The target is a cupredoxin-like domain-containing protein from Alicyclobacillus. The site of interest is one of its β-strands and the loops nearby.

Target sequence: MPRWMAAAAVCLVCVFPANAEAAARTVEIQATDQGFVPANVIAMVDQPIHLHVVNKGTRVHQFSIPFYRIFSRNLGPGEVTDIEFAPWTQGRYEMASDPGGNMSPEFRGWFIVTDQK

The starting design is a 94-residue minibinder: EEPLPEPLTPREEAAFRRYEGRPRKPPRPREVKINYPFRGGVYVLRTPRSVEEAERQLREFLRAYRESGEPPEEDQRAAFLRHLQAALDDLYRQ

Predicted complex (target, then binder):
């Protein structure tokens, strides 16, 4: 049965290319009571990024990048939000903590998307 | 058996109704994923490709929280809707 003996090679071969897809680069962002750390995040156009946002402060904070339609839930102390996307337009964009949801952020930072290595 | 749809507030229904009959842009591969953790799991909010998908995601989000034993807090629900509305405004912009 030479054909199904070659099927044993199929059992040895992972034909799931999605299993090996590149993981998004992870950037940790700390929301503190004074602002974001880091206050500036660098990303590359069309490169997946994973933003791991943690509230390290004592008050409620939030994470948003309105240009990319990103609005997290409110984060109590120690809480986390995870956001994954590939930015599509180069530029400098505000990222903000707006826990009131009223377009009046308590502090801002910059999400900077470049197309240069 | 299909479970009953999670009820929406009048504000939420009005938010989706505004896109009724409007043309939409072709979908683009612009995926944003935002995790909404709840007791026992996480709901992953994804950029909607239509108003129908946005409404379905809101109902799924609400159901996940209800089945976990507590509804989402008001600010969590509002943030979820705000993301959906921003995406829909972009998708259906004239």
């Amino acid at each position: 049965m030479p054909r199904w003996m070659a099927a044993a090679a199929v059992c040895l071969v992972c034909v799931f290319p999605a299993n090996a897809e590149a993981a998004a680069r992870t950037v940790e962002i700390q929301a503190t009571d004074q602002g974001f750390v880091p206050a500036n995040v660098i990303a590359m156009v069309d490169q997946p990024i994973h933003l791991h946002v943690v509230n390290k402060g004592t008050r409620v904070h939030q994470f948003s990048i309105p240009f990319y339609r990103i609005f997290s839930r409110n984060l109590g102390p120690g809480e986390v939000t995870d956001i994954e996307f590939a930015p599509w337009t180069q530029g400098r964009y505000e990222m903000a903590s707006d826990p009131g949801g009223n377009m009046s952020p308590e502090f801002r930072g910059w999400f900077i998307v470049t197309d240069q290595k | 058996e299909e479970p009953l749809p999670e009820p929406l507030t009048p504000r939420e229904e009005a938010a989706f109704r505004r896109y009724e009959g409007r043309p939409r842009k072709p979908p683009r591969p612009r995926e944003v994923k935002i995790n909404y953790p709840f007791r026992g799991g996480v709901y992953v909010l994804r950029t909607p490709r239509s108003v129908e998908e946005a409404e379905r995601q809101l109902r799924e989000f609400l159901r996940a929280y209800r089945e976990s034993g507590e509804p989402p807090e008001e600010d969590q629900r509002a943030a979820f809707l705000r993301h959906l509305q921003a995406a829909l405004d972009d998708l259906y912009r004239q």

Every structure and binding outcome here comes from computer prediction, with nothing measured in a lab. Each round makes one or more changes to the running best.

The starting design has no reliable placement on the target, so H83, in its third helix, has no contacts to assign. Which binds more strongly, H83Q or the start? The start is predicted to, and it remains the running best. The variant has no reliable placement either, so contacts cannot explain the difference.

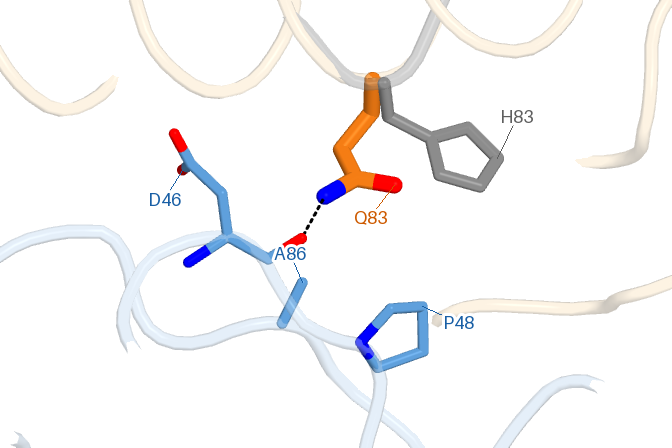
H83Q near target D46, P48 and A86, with the old side chain gray, the new one orange and target residues blue. These views use one predicted model apiece and draw its polar contacts as dashes; the discussion ignores those that don't recur across predictions.

What happens to binding with R30Y in a binder loop, plus I34M and N35S in its first strand, none with established contacts? Predicted binding improves, and all three are kept. A definite pose appears: Y30 rests on target W88, M34 nestles against target I70, F71, S72 and I83, and S35 hydrogen-bonds to the backbone of target D82. This suggests strand pairing supported by hydrophobic packing, though no single change can take the credit.

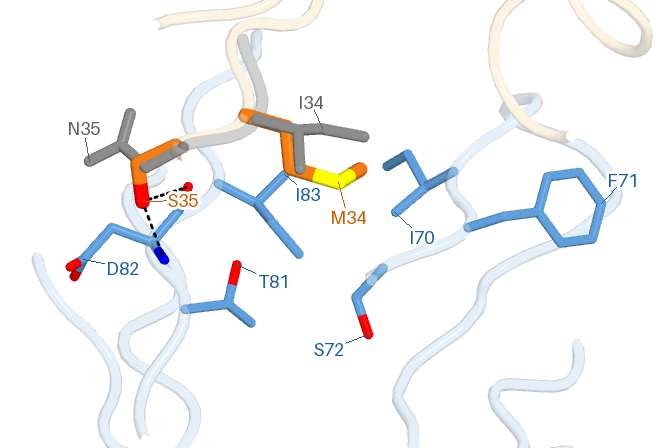
I34M and N35S with target I70, F71, S72, D82 and I83.

Beside S35 and its bonds to target D82, binder Y36 leans on target R73, while H83 hydrogen-bonds to the backbone of target R69. What happens to affinity with S35P, Y36L and H83F? Predicted affinity falls sharply, and the pose becomes uncertain. Proline lacks a backbone NH and phenylalanine has no polar side-chain group, so lost hydrogen bonds are a plausible cause.

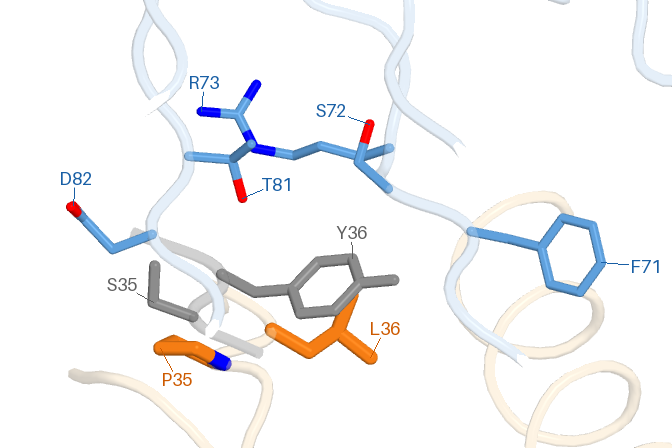
S35P and Y36L with target R73, T81 and D82.

How does H83Q affect the bound state now that the histidine reaches the backbone of target R69? The modelled complex is greatly stabilised, and the change is kept. Q83 bonds to the backbones of both R69 and F71 in the target loop, probably because its flexible amide can donate and accept hydrogen bonds at once. A change that hurts the starting design can evidently help once there is a pose to support it.

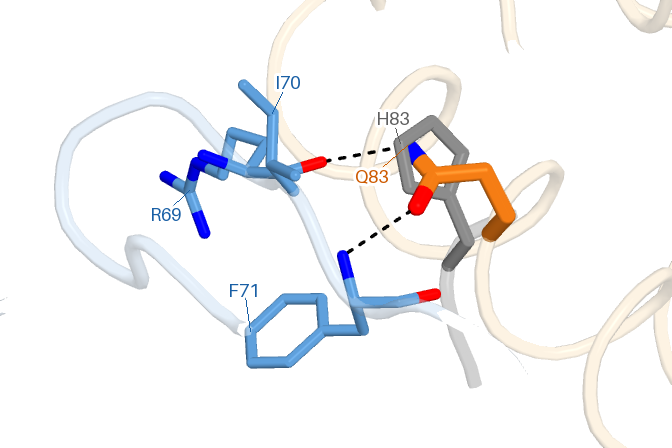
H83Q with target R69, I70 and F71.

Binder K33 pairs backbone to backbone with target E84, and R82 in the binder's third helix touches target F71. Do K33L and R82K together make a stronger binder, a weaker one, or no difference? A much weaker one, by prediction, with no dependable pose. Leucine could make the same backbone bond and lysine keeps arginine's charge, so the contacts offer no clear explanation.

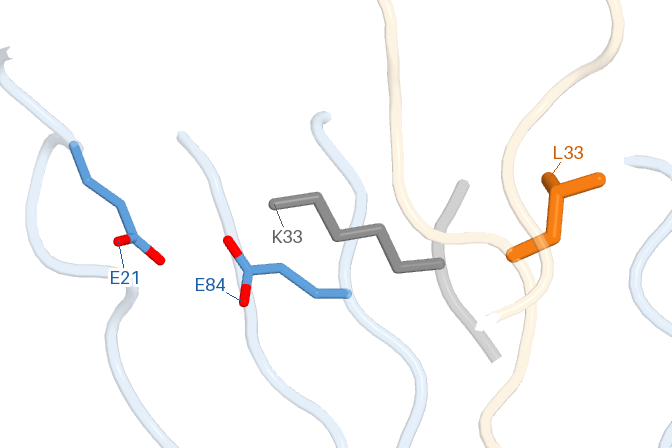
K33L with target E21 and E84.

K33D alone replaces that same lysine opposite target E84. Which binds more strongly, the variant or the running best? The running best, by a wide predicted margin, and the variant cannot be placed with confidence. Aspartate may repel the target's glutamate where lysine complements it, although the only contact seen for K33 runs through its backbone.

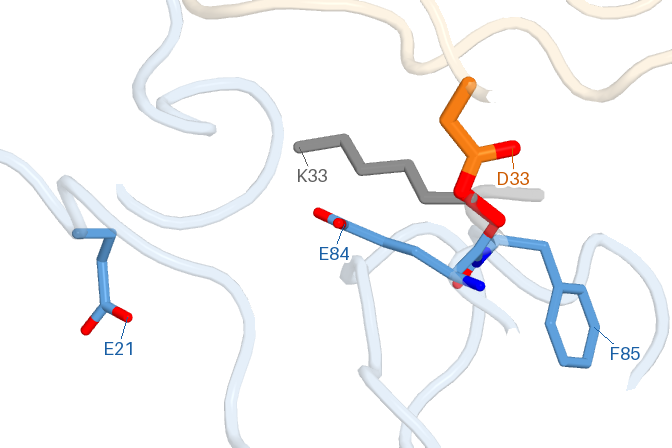
K33D with target E21, E84 and F85.

In the binder's loop, Y30 lies against target W88. What happens to binding if we go with Y30G? It is predicted to get far weaker, and no clear pose remains. Glycine removes the aromatic ring and loosens the chain, either of which could unsettle the approach to the paired strand.

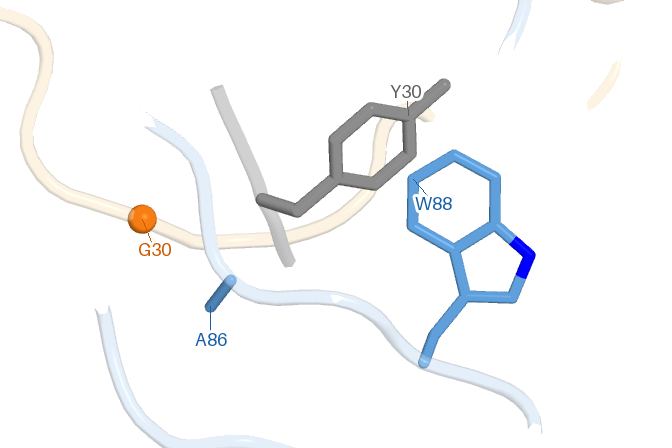
Y30G with target A86 and W88.

The binder's A86, in the third helix, sits against target R69 and F71. What does A86R do to affinity? Computed affinity falls. The arginine still touches target F71 but not R69, and binder R82 loses its own contact with F71. A long, positive side chain probably fits poorly beside the target's arginine.

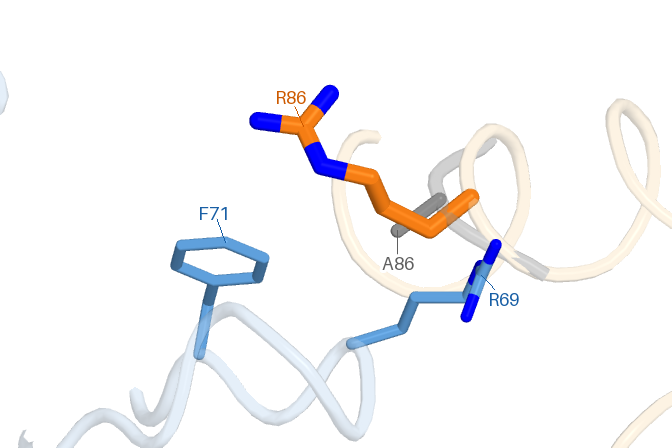
Binder A86R with target R69 and F71.

On the binder's strand, V32 meets target I70 and F85. What is the impact of V32I on the bound state? It is stabilised in the model, and I32 joins the running best. Isoleucine keeps both contacts and also reaches target R69. Its extra carbon likely fills the hydrophobic patch better while preserving the branched shape that suits a strand.

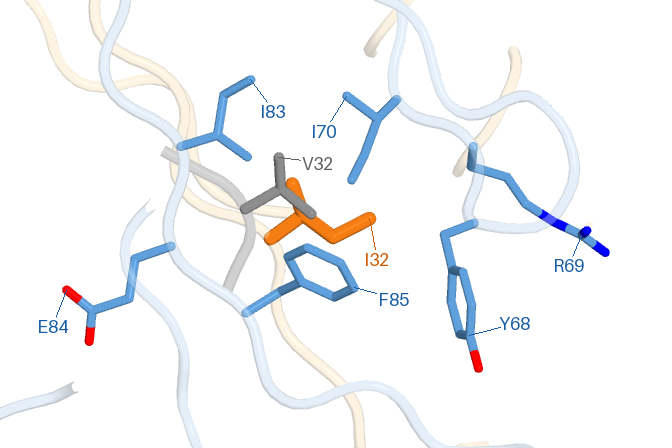
V32I with target R69, I70 and F85.

Binder Q83 bonds to the backbones of target R69 and F71, and binder A86 rests against the same pair. Where do Q83W and A86S belong: stronger, weaker or unchanged? Far weaker, according to the prediction. W83 keeps the bond to R69 but only leans on F71, while S86 adds hydrogen bonds to R69. Those additions may not repay the lost bond to F71, though the two changes cannot be separated here.

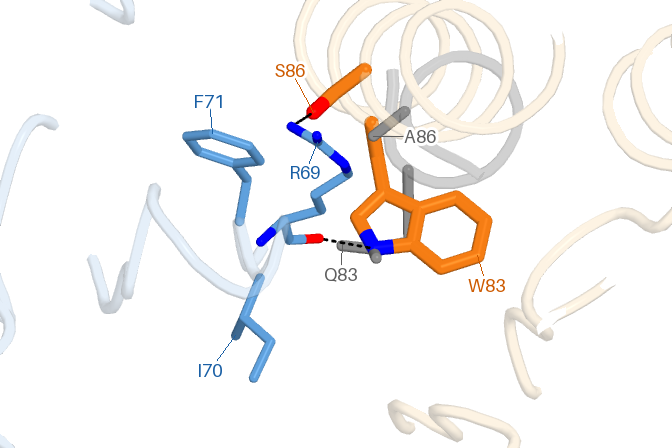
Q83W and A86S with target R69, I70 and F71.

Q83A changes only the glutamine that bridges target R69 and F71. How does it rank against the running best? The running best is predicted to bind much more strongly. Alanine makes neither hydrogen bond and only grazes F71. Even with extra packing from binder I32 and M34, the loss is large, which points to the glutamine's bonds as an anchor.

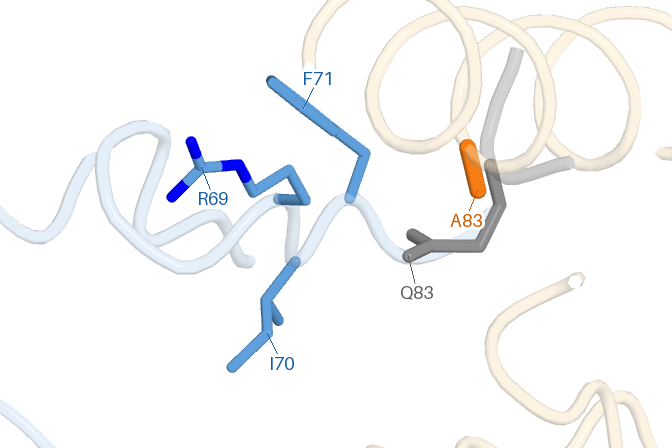
Q83A with target R69, I70 and F71.

In the running best, K33 pairs with target E84 and touches target F16, M34 contacts target F71, S72 and I83, and Q76 in the third helix brushes target R73. What happens to binding with K33L, M34P and Q76F? Modelled binding gets much weaker, leaving no trustworthy pose. Proline could distort the strand and give up methionine's packing, but the other changes may contribute too.

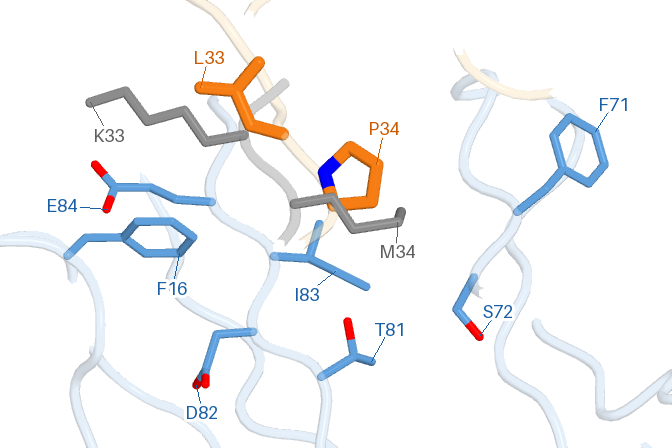
K33L and M34P with target F16, F71, S72, I83 and E84.

What happens to affinity when K33L alone replaces the lysine beside target F16 and E84? Predicted affinity drops steeply, and the binder again lacks a settled position. Since both leucine and aspartate fare badly, the lysine side chain itself seems to matter, perhaps through its positive charge near E84.

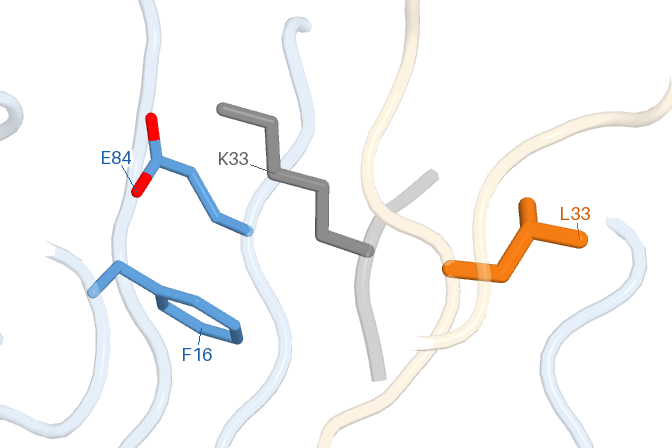
K33L with target F16 and E84.

Binder S35 hydrogen-bonds with target T81 and D82, including a backbone pairing with D82. How would you characterise the effect of S35P on the bound state? The computed complex is strongly destabilised. Proline still touches D82, but the hydrogen bonds vanish, as expected for a residue with neither a backbone NH nor a hydroxyl. Binder R28 and R93 also end up near the like-charged target R69, which may add to the cost.

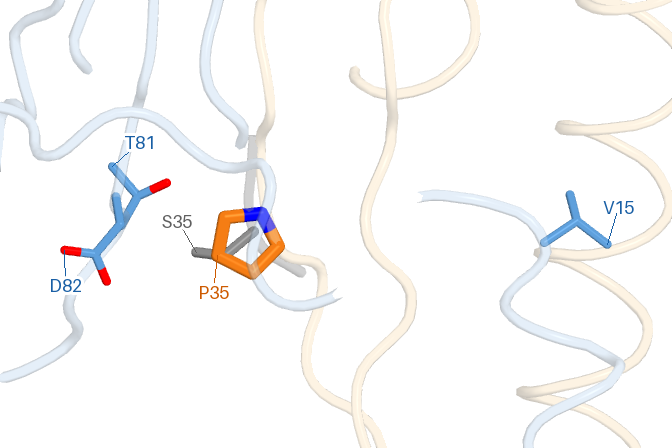
S35P with target V15, T81 and D82.

Neither E6, in a binder loop, nor A87, in the third helix, makes a consistent contact with the target. Is the binder stronger, weaker or unchanged with E6F and A87F? Stronger, the prediction says, and both are carried forward. F87 lies against target R69, while F6 finds no lasting partner. A few contacts disappear, including that of binder A86 with R69. An aromatic ring against arginine is the likelier source of the gain, but neither change is tested alone.

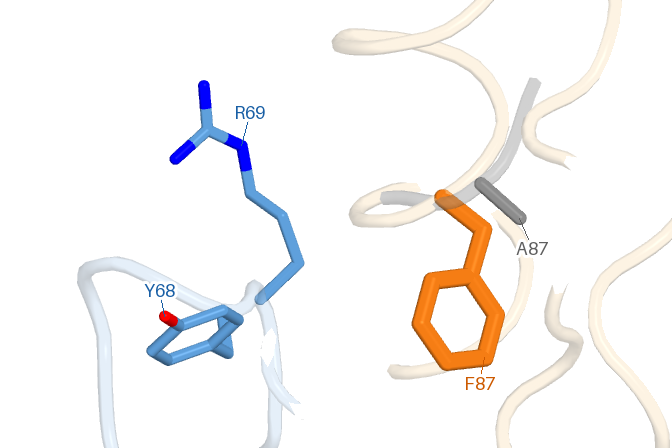
A87F with target Y68 and R69.

Binder S35 pairs with target D82, while Q76 and A79 in the third helix both rest on target R73. Which binds more strongly, a variant with S35P, Q76F and A79I, or the running best? The running best is predicted to, by far. The pose shifts: P35 only skims target T81 and D82, I79 just reaches target S72 and R73, and F76 has no stable contact. Binder R82 gains a salt bridge to target D98, but Q83 loses its bond to target F71. S35P is damaging alone, so the helix changes are hard to judge.

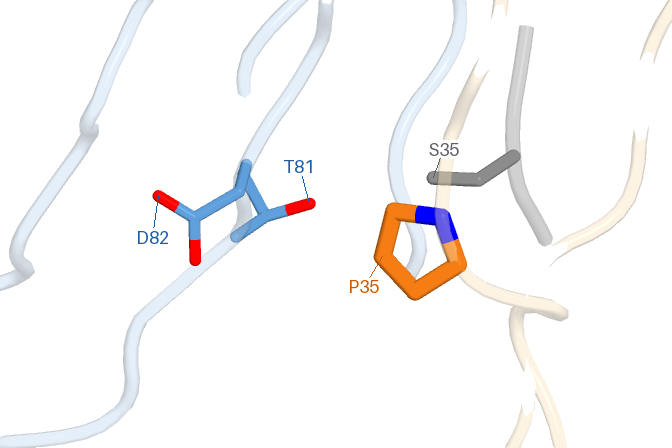
S35P with target T81 and D82.

The best design overall carries E6F, R30Y, V32I, I34M, N35S, H83Q and A87F. It has a confidently modelled interface and is predicted to bind far better than the start.

Final sequence: EEPLPFPLTPREEAAFRRYEGRPRKPPRPYEIKMSYPFRGGVYVLRTPRSVEEAERQLREFLRAYRESGEPPEEDQRAAFLRQLQAFLDDLYRQ

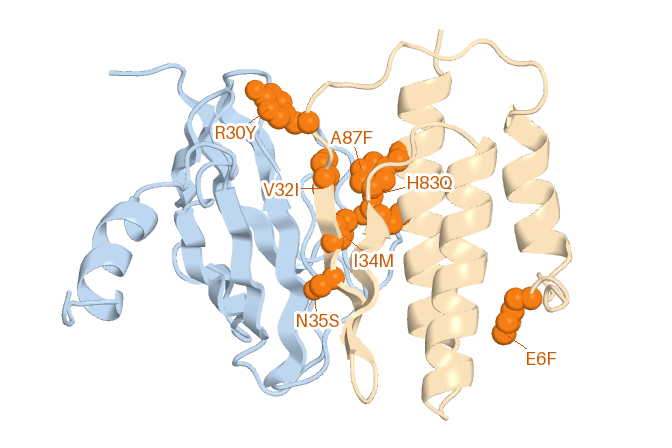
The final complex, with the target pale blue, the binder pale orange and side chains that differ from the start as orange spheres.

The predictions favor a binder that pairs a strand with target D82 and E84 and lays a helix along the target loop from R69 to R73. On the binder's strand, they favor hydrophobic isoleucine at 32 and methionine at 34 to cover target I70, I83 and F85, with lysine at 33 and a hydrogen-bonding serine at 35. Just before the strand, tyrosine at 30 suits the surface around target A86 and W88.

On the helix, they favor glutamine at 83 to grip the backbone of target R69 and F71, a small alanine at 86 and probably an aromatic ring at 87. Binder D90 adds a salt bridge to target R69, while binder Y36, P37, Q76 and A79 surround target R73, though none of these is tested alone. The changes to avoid are proline in the paired strand, leucine or aspartate at 33, glycine at 30, arginine at 86, and any replacement at 83 that gives up the glutamine's hold on the target backbone.